# Reshaping an antibody against a LytTR-type domain

The surface this antibody covers is a stretch of strands and loops, bordered by short helices, on an HTH LytTR-type domain-containing protein from Coriobacteriales. The binder is an Fv, made of heavy and light variable domains. All structures and binding outcomes here come from computation, not measurement.

Target: MMMSTSHLTVQRGSALVRLPLASIIYLESQHHYLVIHTPSGAFRLREKISAYAARLAGEGFTRIHRYYVVNDAWVSRRSAAAVELTTGDQLPVGRRYRL

Starting binder: VH: EVQLQESGPSLVKPSQTLSLTCSVTGDSINRGVWNWIRKFPGNKLEYMGYITFIDLAEYNPSLESRISITRDTSKNQYYLQLNSVTTEDTATYFCARPYGTFAFAYWGQGTTLTVSS VL: QAVVTQESALTTSPGETVTLTCRSSTGESMEELDTNWVQEKPDHLFTGLIGGTSNRLPGVPARFSGSLIGDKAALTITGAQTEDEAIYFCALGFNIPAVFGGGTKLTVL

A model of the two together, with the target as the first chain:
């Protein structure tokens, strides 16, 4: 399956960073930071995860926890309590986010 | 134990295409992320790019017009192709694999390529 | 284009504590970046040490630690050993791809 060429553009300092949506593995909320996890590393923005969950709705991203949004393309296994990524990472599914 | 091994020619002429292979054992390239990195004479490292299990590839902008990273899942191998090489492409080339989302955990032994007339 | 700066060389002695640093020339807050540290020994033997700025990778000796100190990321070796003589590179994950520093040659005498 070929992935979309859509991008997420974010401001970091004076620079714009363009991230292909397919390269975003998951988003994480850490206190006042939104952490964007990519294959070449992670970086932090002073943004709220809820705003990005809304912007990425319908783009193959799923909010699984108050602290996590995952890219469905990177999920290898899903259970009621956890998501396993193809990287080997495991992320919890929050009680309010279970189906 | 994951192991990565680079292979390919040790010498190419300017304007030719470099083609290198990374052979992976102890893990499957049908998951995760697979990197190419090179080290120039003088201890400069350059991240070249990656390919993922969904064939998403991203490249260093400085190489974007010349580079291609591909894979063959039946051989558990991934490949680097660099077109139109010059002597400035003389380097040791490494494949590398992350640990989780941490990018540079495991490296191959490297293969040295010289671009010379 | 960002330049990632490291000390070119440092000398220490067995048992001493030494700190290697890494910073971006463009002034980004190091708190907002993930720093990776890798070690190169002769003949091109690279191994990862630290990811996510402070997380030690499996198999890495406990004497290696990563942190932030002021405007820099830091790799600290507490109780240096002779086998720690190597070149240490940091990489900052600004965007895709990451950017490597120039490397610090650590001599242990």
């Amino acid at each position: 399956m070929m992935m979309s060429t859509s991008h997420l553009t974010v401001q970091r300092g004076s620079a714009l960073v363009r991230l292909p949506l397919a390269s975003i593995i998951y988003l994480e909320s850490q206190h006042h930071y939104l952490v964007i996890h990519t294959p070449s590393g992670a970086f932090r923005l002073r943004e709220k995860i809820s705003a990005y969950a809304a912007r990425l709705a319908g783009e193959g991203f799923t909010r699984i926890h108050r602290y996590y949004v995952v890219n469905d393309a990177w999920v290898s296994r899903r259970s009621a309590a956890a998501v396993e990524l193809t990287t080997g990472d495991q992320l919890p599914v929050g009680r309010r986010y279970r189906l | 134990e994951v192991q990565l091994q680079e292979s390919g020619p040790s010498l190419v002429k300017p304007s030719q295409t470099l083609s290198l292979t990374c052979s992976v054992t102890g893990d499957s390239i049908n998951r995760g992320v697979w990197n190419w990195i090179r080290k120039f004479p003088g201890n400069k490292l350059e991240y070249m790019g990656y390919i993922t299990f969904i064939d998403l590839a991203e490249y260093n902008p400085s190489l974007e017009s010349r580079i291609s990273i591909t894979r063959d899942t039946s051989k558990n191998q991934y490949y680097l192709q660099l077109n139109s090489v010059t002597t400035e492409d003389t380097a040791t080339y490494f494949c590398a694999r992350p640990y989780g989302t941490f990018a540079f955990a495991y490296w191959g032994q490297g293969t040295t390529l010289t671009v010379s007339s | 284009q960002a330049v990632v700066t490291q000390e070119s060389a440092l000398t220490t002695s067995p048992g001493e504590t030494v700190t290697l640093t890494c910073r971006s020339s463009t002034g980004e807050s190091m708190e907002e970046l993930d720093t990776n540290w890798v070690q190169e020994k002769p003949d091109h033997l690279f191994t990862g040490l630290i990811g996510g700025t402070s997380n030690r990778l499996p198999g890495v000796p406990a004497r290696f630690s990563g942190s932030l100190i002021g405007d820099k990321a830091a790799l600290t070796i507490t109780g240096a050993q002779t086998e720690d003589e190597a070149i240490y590179f940091c990489a900052l994950g600004f965007n895709i791809p990451a950017v490597f520093g120039g490397g610090t040659k650590l001599t242990v005498l």

Numbering runs sequentially along each chain, rather than following an antibody scheme. Residues marked heavy or light are the binder's; all others are the target's. Each step tests a substitution on the template, the best design so far.

## Step 1: light F94D

Light Phe94, in CDR-L3, rests against the target's Arg12. The bottom line on F94D is far poorer predicted binding, with no reliable bound arrangement. Aspartate could pair with arginine, but that apparently cannot replace a broad ring.

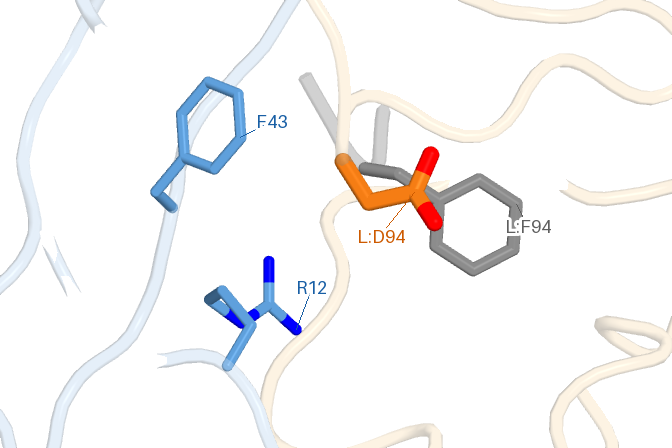
Light F94D near target Arg12 and Phe43, with the old side chain gray, the new one orange and target residues blue. Each close-up shows one of several predicted models, with close polar atoms joined by dashes; a bond that most other predictions lack is treated as absent in the text.

## Step 2: heavy T101S

Heavy Thr101, in CDR-H3, grazes Tyr26, His37 and Asp89. The binder bearing T101S is predicted to stick less well than the template, and its placement becomes uncertain. Serine keeps the hydroxyl, so threonine's methyl group may help it fit.

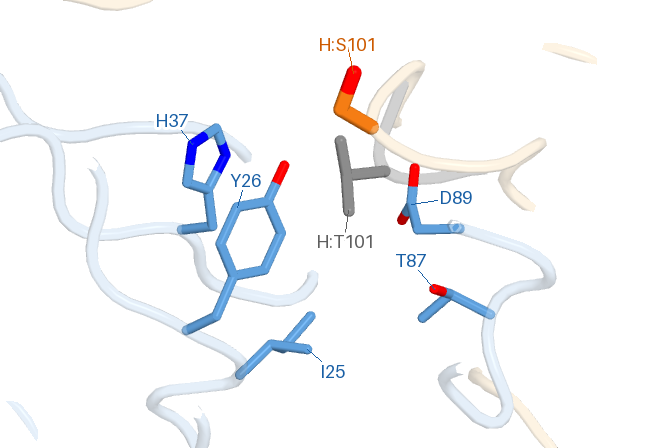
Heavy T101S near target Tyr26, His37 and Asp89.

## Step 3: light F94L

F94L swaps the ring lying against Arg12 for a branched hydrocarbon. The predicted hold is looser, though the loss is smaller than with aspartate. No dependable complex emerges. Hydrophobicity alone seems insufficient, perhaps because a flat aromatic face suits arginine better.

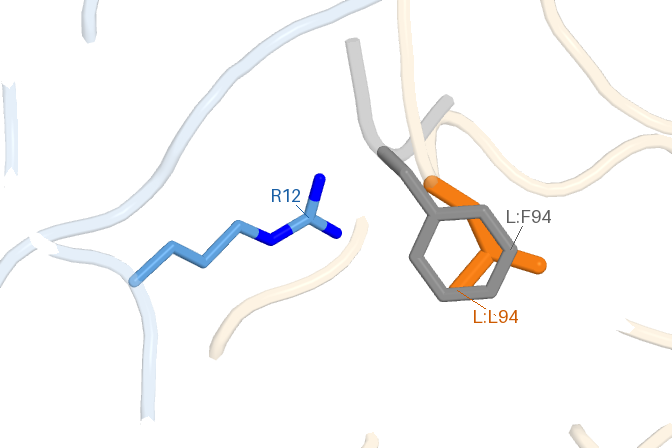
Light F94L beside target Arg12.

## Step 4: heavy I54G

Heavy Ile54, in CDR-H2, leans on Met3. When I54G is modeled, the complex is destabilized and its geometry is unclear. Glycine removes the side chain and frees the backbone, and either could unsettle the loop.

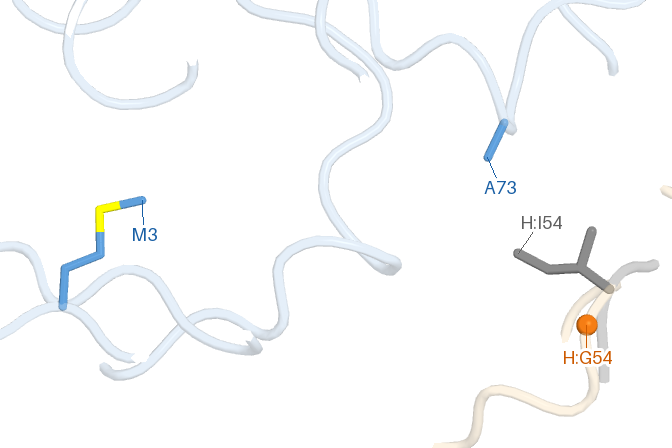
Heavy I54G near target Met3 and Ala73.

## Step 5: light L33W

Light Leu33, in CDR-L1, only brushes Arg12 and Arg44. Relative to the template, L33W makes the predicted interaction neither stronger nor weaker. Tryptophan settles against Arg12 and Phe43, but light Glu31 and Glu32 lose their packing on Tyr33. The changes may cancel, and leucine stays.

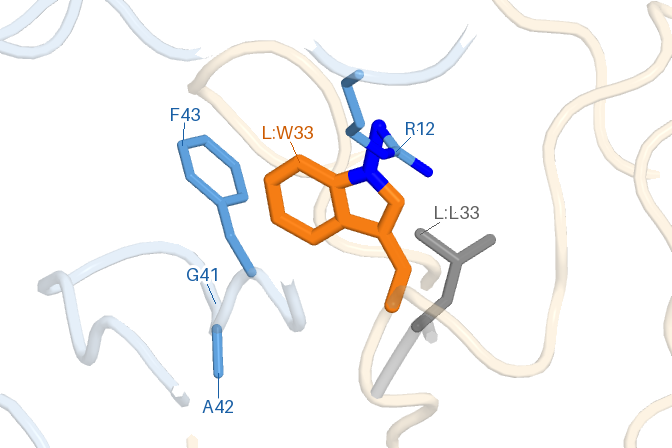
Light L33W near target Arg12 and Phe43.

## Step 6: light I96S

Light Ile96, in CDR-L3, has a glancing contact with Ser40. With I96S, predicted binding stays about where it was. Serine also skims Ser40, while light Phe94 loses its packing on Arg12. Bulk at light 96 seems to matter little, and the template is unchanged.

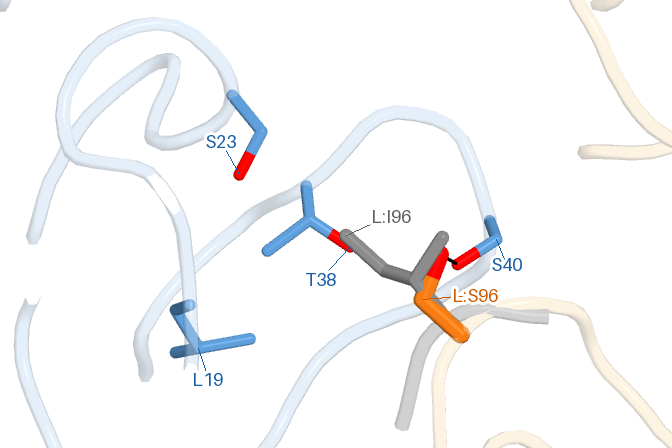
Light I96S near target Leu19 and Ser40.

## Step 7: light E32L

Light Glu32, in CDR-L1, lies against Tyr33 and shares a backbone hydrogen bond with Arg44. The verdict on E32L is improved predicted binding, making this the new template.

Leucine keeps both interactions and adds packing against Arg44. Elsewhere, heavy Thr101 gains a hydrogen bond to His37, and light Asp34 gains one to Ala42's backbone. Arginine has a hydrocarbon stem below its charged tip, which may explain why a nonpolar neighbor suits it.

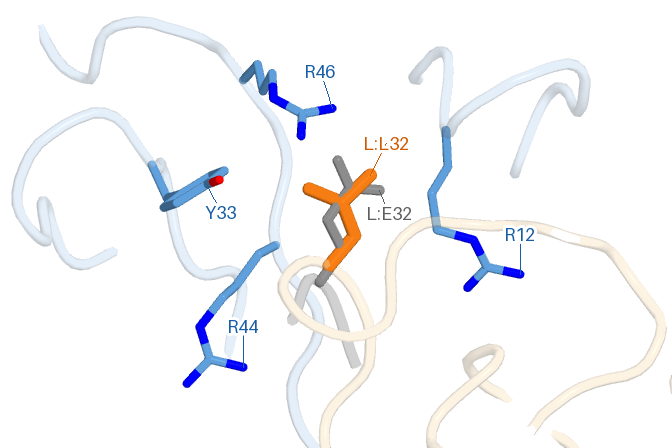
Light E32L near target Tyr33 and Arg44.

## Step 8: heavy L56V

Heavy Leu56, in CDR-H2, covers the helical residues Ala22 and Ser23. The binder carrying L56V is expected to stick less well than the template. Valine reaches only Ala22, probably because it is shorter. Heavy Tyr50 gains a hydrogen bond to Ser23, but heavy Thr101 loses hold of His37.

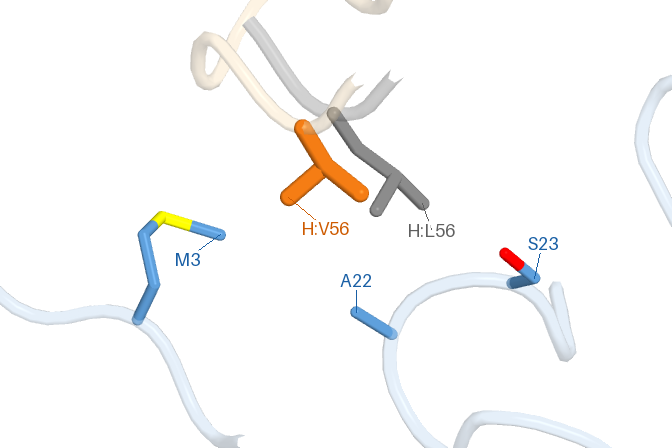
Heavy L56V beside target Ala22 and Ser23.

## Step 9: heavy E58V

Heavy Glu58, in CDR-H2, packs against Pro20. Changing it to valine makes the predicted hold much looser. Valine finds no lasting contact, heavy Thr101 parts from His37, and heavy Ala103 leaves Ser40. These scattered losses suggest a shift in how the antibody sits.

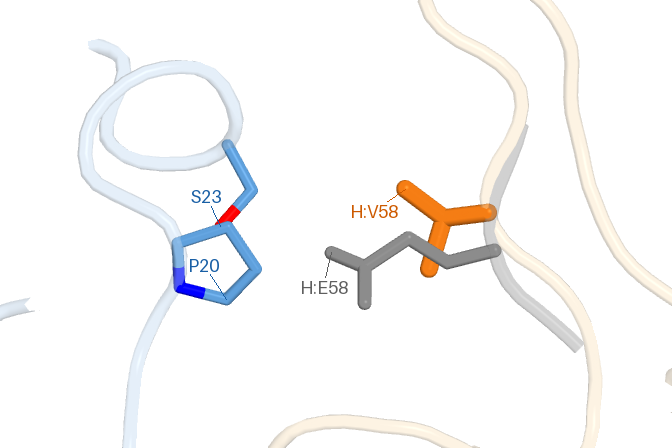
Heavy E58V near target Pro20 and Ser23.

## Step 10: heavy T101W

In the current template, heavy Thr101 touches His37 and hydrogen-bonds to it. When T101W is modeled, the complex is greatly destabilized, with no convincing placement. Tryptophan is probably too large and lacks the hydroxyl. Together with the serine result, this suggests a site closely fitted to threonine.

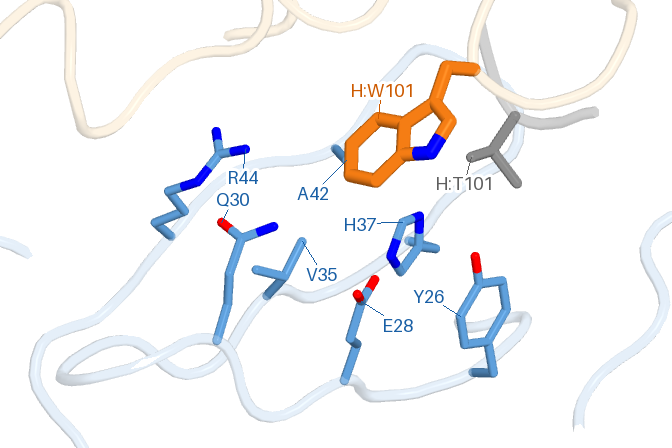
Heavy T101W near target Tyr26, His37 and Arg44.

## Step 11: heavy Y50S

Heavy Tyr50, in CDR-H2, sits against Pro39. Compared with the template, Y50S makes the predicted interaction far weaker and leaves the binding geometry unresolved. Aromatic rings pack well on proline, and serine likely leaves a gap.

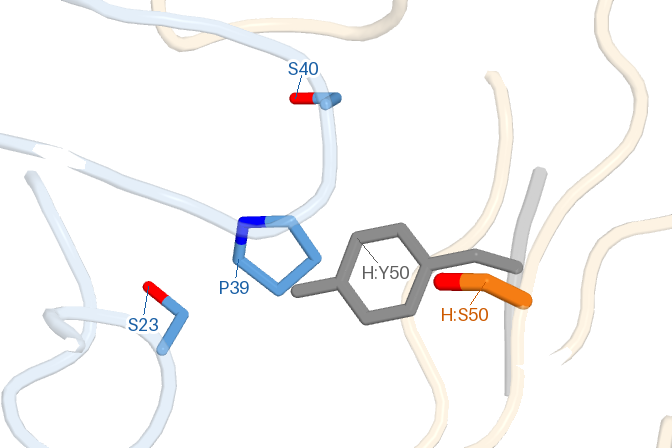
Heavy Y50S near target Pro39 and Ser40.

## Step 12: heavy F53H

Heavy Phe53, in CDR-H2, nestles against Trp74 and Thr86. With F53H, predicted binding gets much better, and the substitution joins the template.

Histidine preserves that packing and adds a hydrogen bond to Ala73's backbone, which phenylalanine's ring cannot make. A ring with polar atoms seems well matched to this spot. Farther away, light Asp34 gains a salt bridge with Arg44 and now bonds to Ala42 backbone to backbone, while heavy Ala103 slips off Ser40.

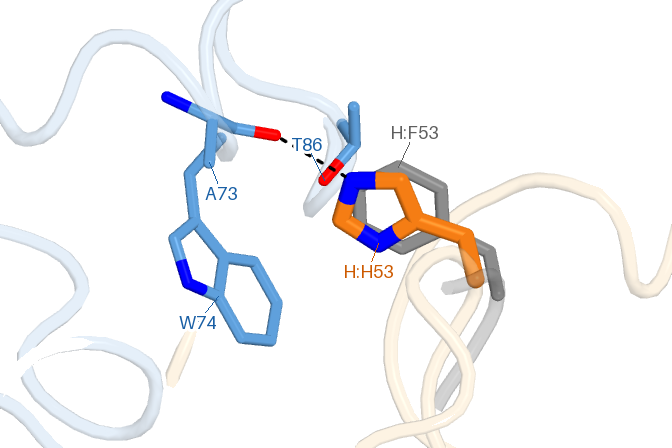
Heavy F53H among target Ala73, Trp74 and Thr86.

## Step 13: light P97I

Light Pro97, in CDR-L3, has no consistent contact with the target. The upshot of P97I is improved predicted binding, so it is carried forward.

Isoleucine itself just grazes Ser40. However, heavy Ala103 returns to Ser40, and light Leu32 and Leu33 close on Arg12, although heavy Glu58 leaves Pro20. The benefit is probably indirect: removing proline's backbone constraint may let the neighboring loops settle.

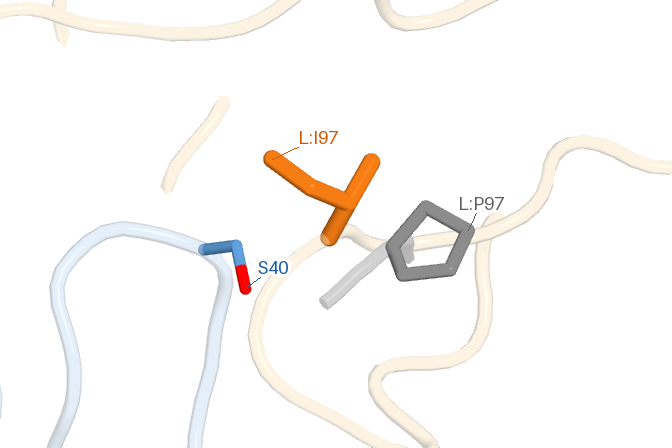
Light P97I near target Ser40.

## Step 14: light L32M

Light Leu32 now touches Arg12, Tyr33 and Arg44, retaining its backbone bond to Arg44. The binder bearing L32M is predicted to stick less well than the template. Methionine reaches Leu45 but gives up Arg12, as does light Leu33, and light Asn95 loses its backbone hydrogen bond to Ser40. Leucine's branched shape may brace this region better.

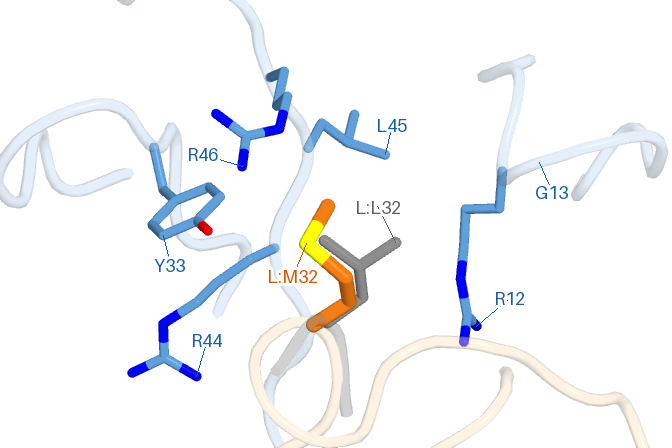
Light L32M near target Arg12, Tyr33, Arg44 and Leu45.

## Step 15: heavy H53Q

Heavy His53 packs against Trp74 and Thr86, and in this template hydrogen-bonds to both Thr86 and Ala73's backbone. Changing it to glutamine loosens the predicted hold.

Glutamine keeps the packing and the Ala73 bond, but not the Thr86 bond. Heavy Ile54, Leu56 and Thr101 also lose interactions, despite new ones at Ser23 and Arg18. Histidine's advantage may lie in combining a rigid ring with hydrogen bonding, since phenylalanine and glutamine each offer only one.

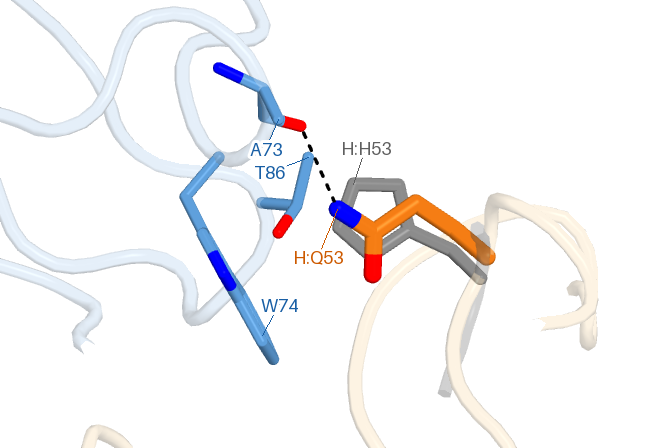
Heavy H53Q among target Ala73, Trp74 and Thr86.

## Step 16: light I96L

Light Ile96 now rests on Pro20, with its backbone hydrogen-bonded to Ser40. When I96L is modeled, the complex is essentially unaffected. Leucine keeps both interactions and adds Leu19, while light Glu28 packs against Arg12. As with serine, the position appears tolerant, and isoleucine stays.

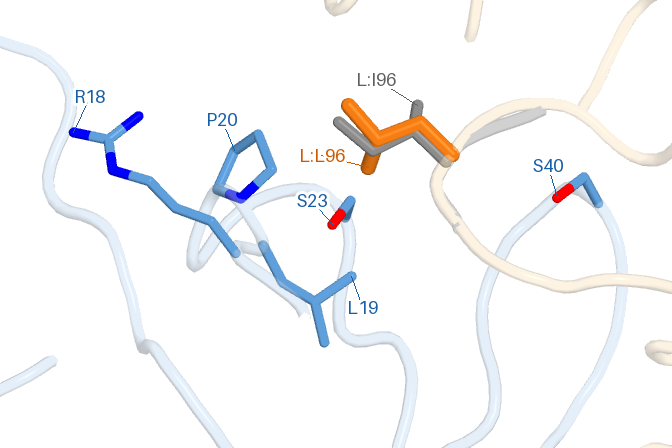
Light I96L near target Leu19, Pro20 and Ser40.

## Step 17: light L33I

Light Leu33 lies against Arg12. Relative to the template, L33I leaves the predicted interaction about as strong. Isoleucine makes the same contact, so this spot seems to accept varied hydrophobic shapes. Leucine is retained.

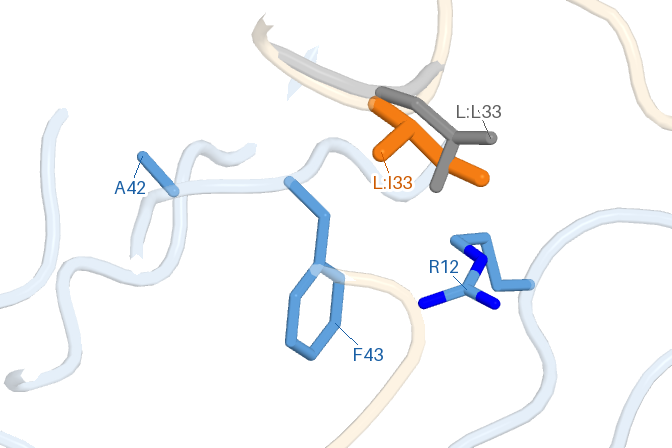
Light L33I near target Arg12 and Phe43.

## Step 18: light E31W

Light Glu31, in CDR-L1, hydrogen-bonds to Tyr33 and forms a salt bridge with Arg46. With E31W, predicted binding stays roughly where it was. Tryptophan keeps a hydrogen bond to Tyr33, packs against Tyr33 and Arg44, and adds a backbone bond to Arg44. These gains may just offset the lost salt bridge, and glutamate stays.

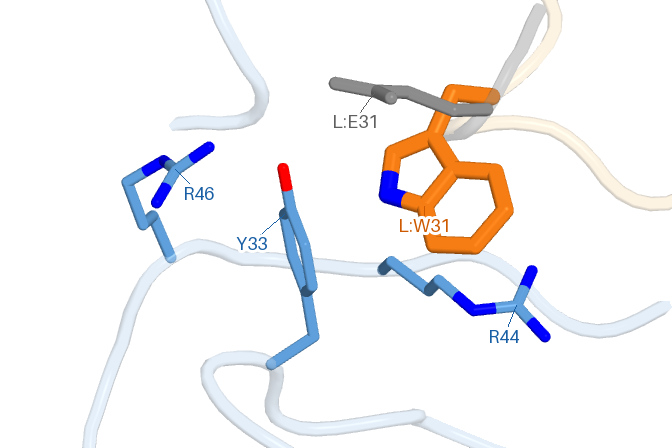
Light E31W near target Tyr33, Arg44 and Arg46.

## What this target wants

The best design is the template from step 13, combining light E32L, heavy F53H and light P97I. Its modeled interface is confident, and its predicted binding is far better than at the start.

Final binder: VH: EVQLQESGPSLVKPSQTLSLTCSVTGDSINRGVWNWIRKFPGNKLEYMGYITHIDLAEYNPSLESRISITRDTSKNQYYLQLNSVTTEDTATYFCARPYGTFAFAYWGQGTTLTVSS VL: QAVVTQESALTTSPGETVTLTCRSSTGESMELLDTNWVQEKPDHLFTGLIGGTSNRLPGVPARFSGSLIGDKAALTITGAQTEDEAIYFCALGFNIIAVFGGGTKLTVL

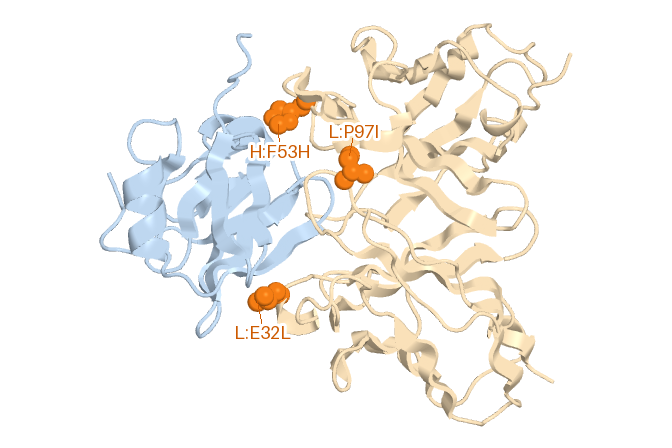
The final complex, with the target pale blue, the binder pale orange and side chains that differ from the start as orange spheres.

On the heavy chain, the predictions favor a polar ring, histidine, at position 53, facing the target's Ala73, Trp74 and Thr86. They also favor aromatic Tyr50 against Pro39, threonine at 101 beside His37, and hydrophobic side chains with enough reach at 54 and 56. Glutamate is preferred to valine at heavy 58, although the final contacts do not explain why.

On the light chain, they favor branched, nonpolar Leu32 among the target's Arg12, Tyr33 and Arg44, an aromatic ring at 94, and isoleucine over proline at 97. Light Asp34 supplies a salt bridge to Arg44, though it is never varied. Light 31, 33 and 96 accept the alternatives tried without predicted gain.

The predictions argue against trimming heavy 50, 54 or 56, resizing heavy 101, or assuming that a nearby arginine calls for an acidic partner.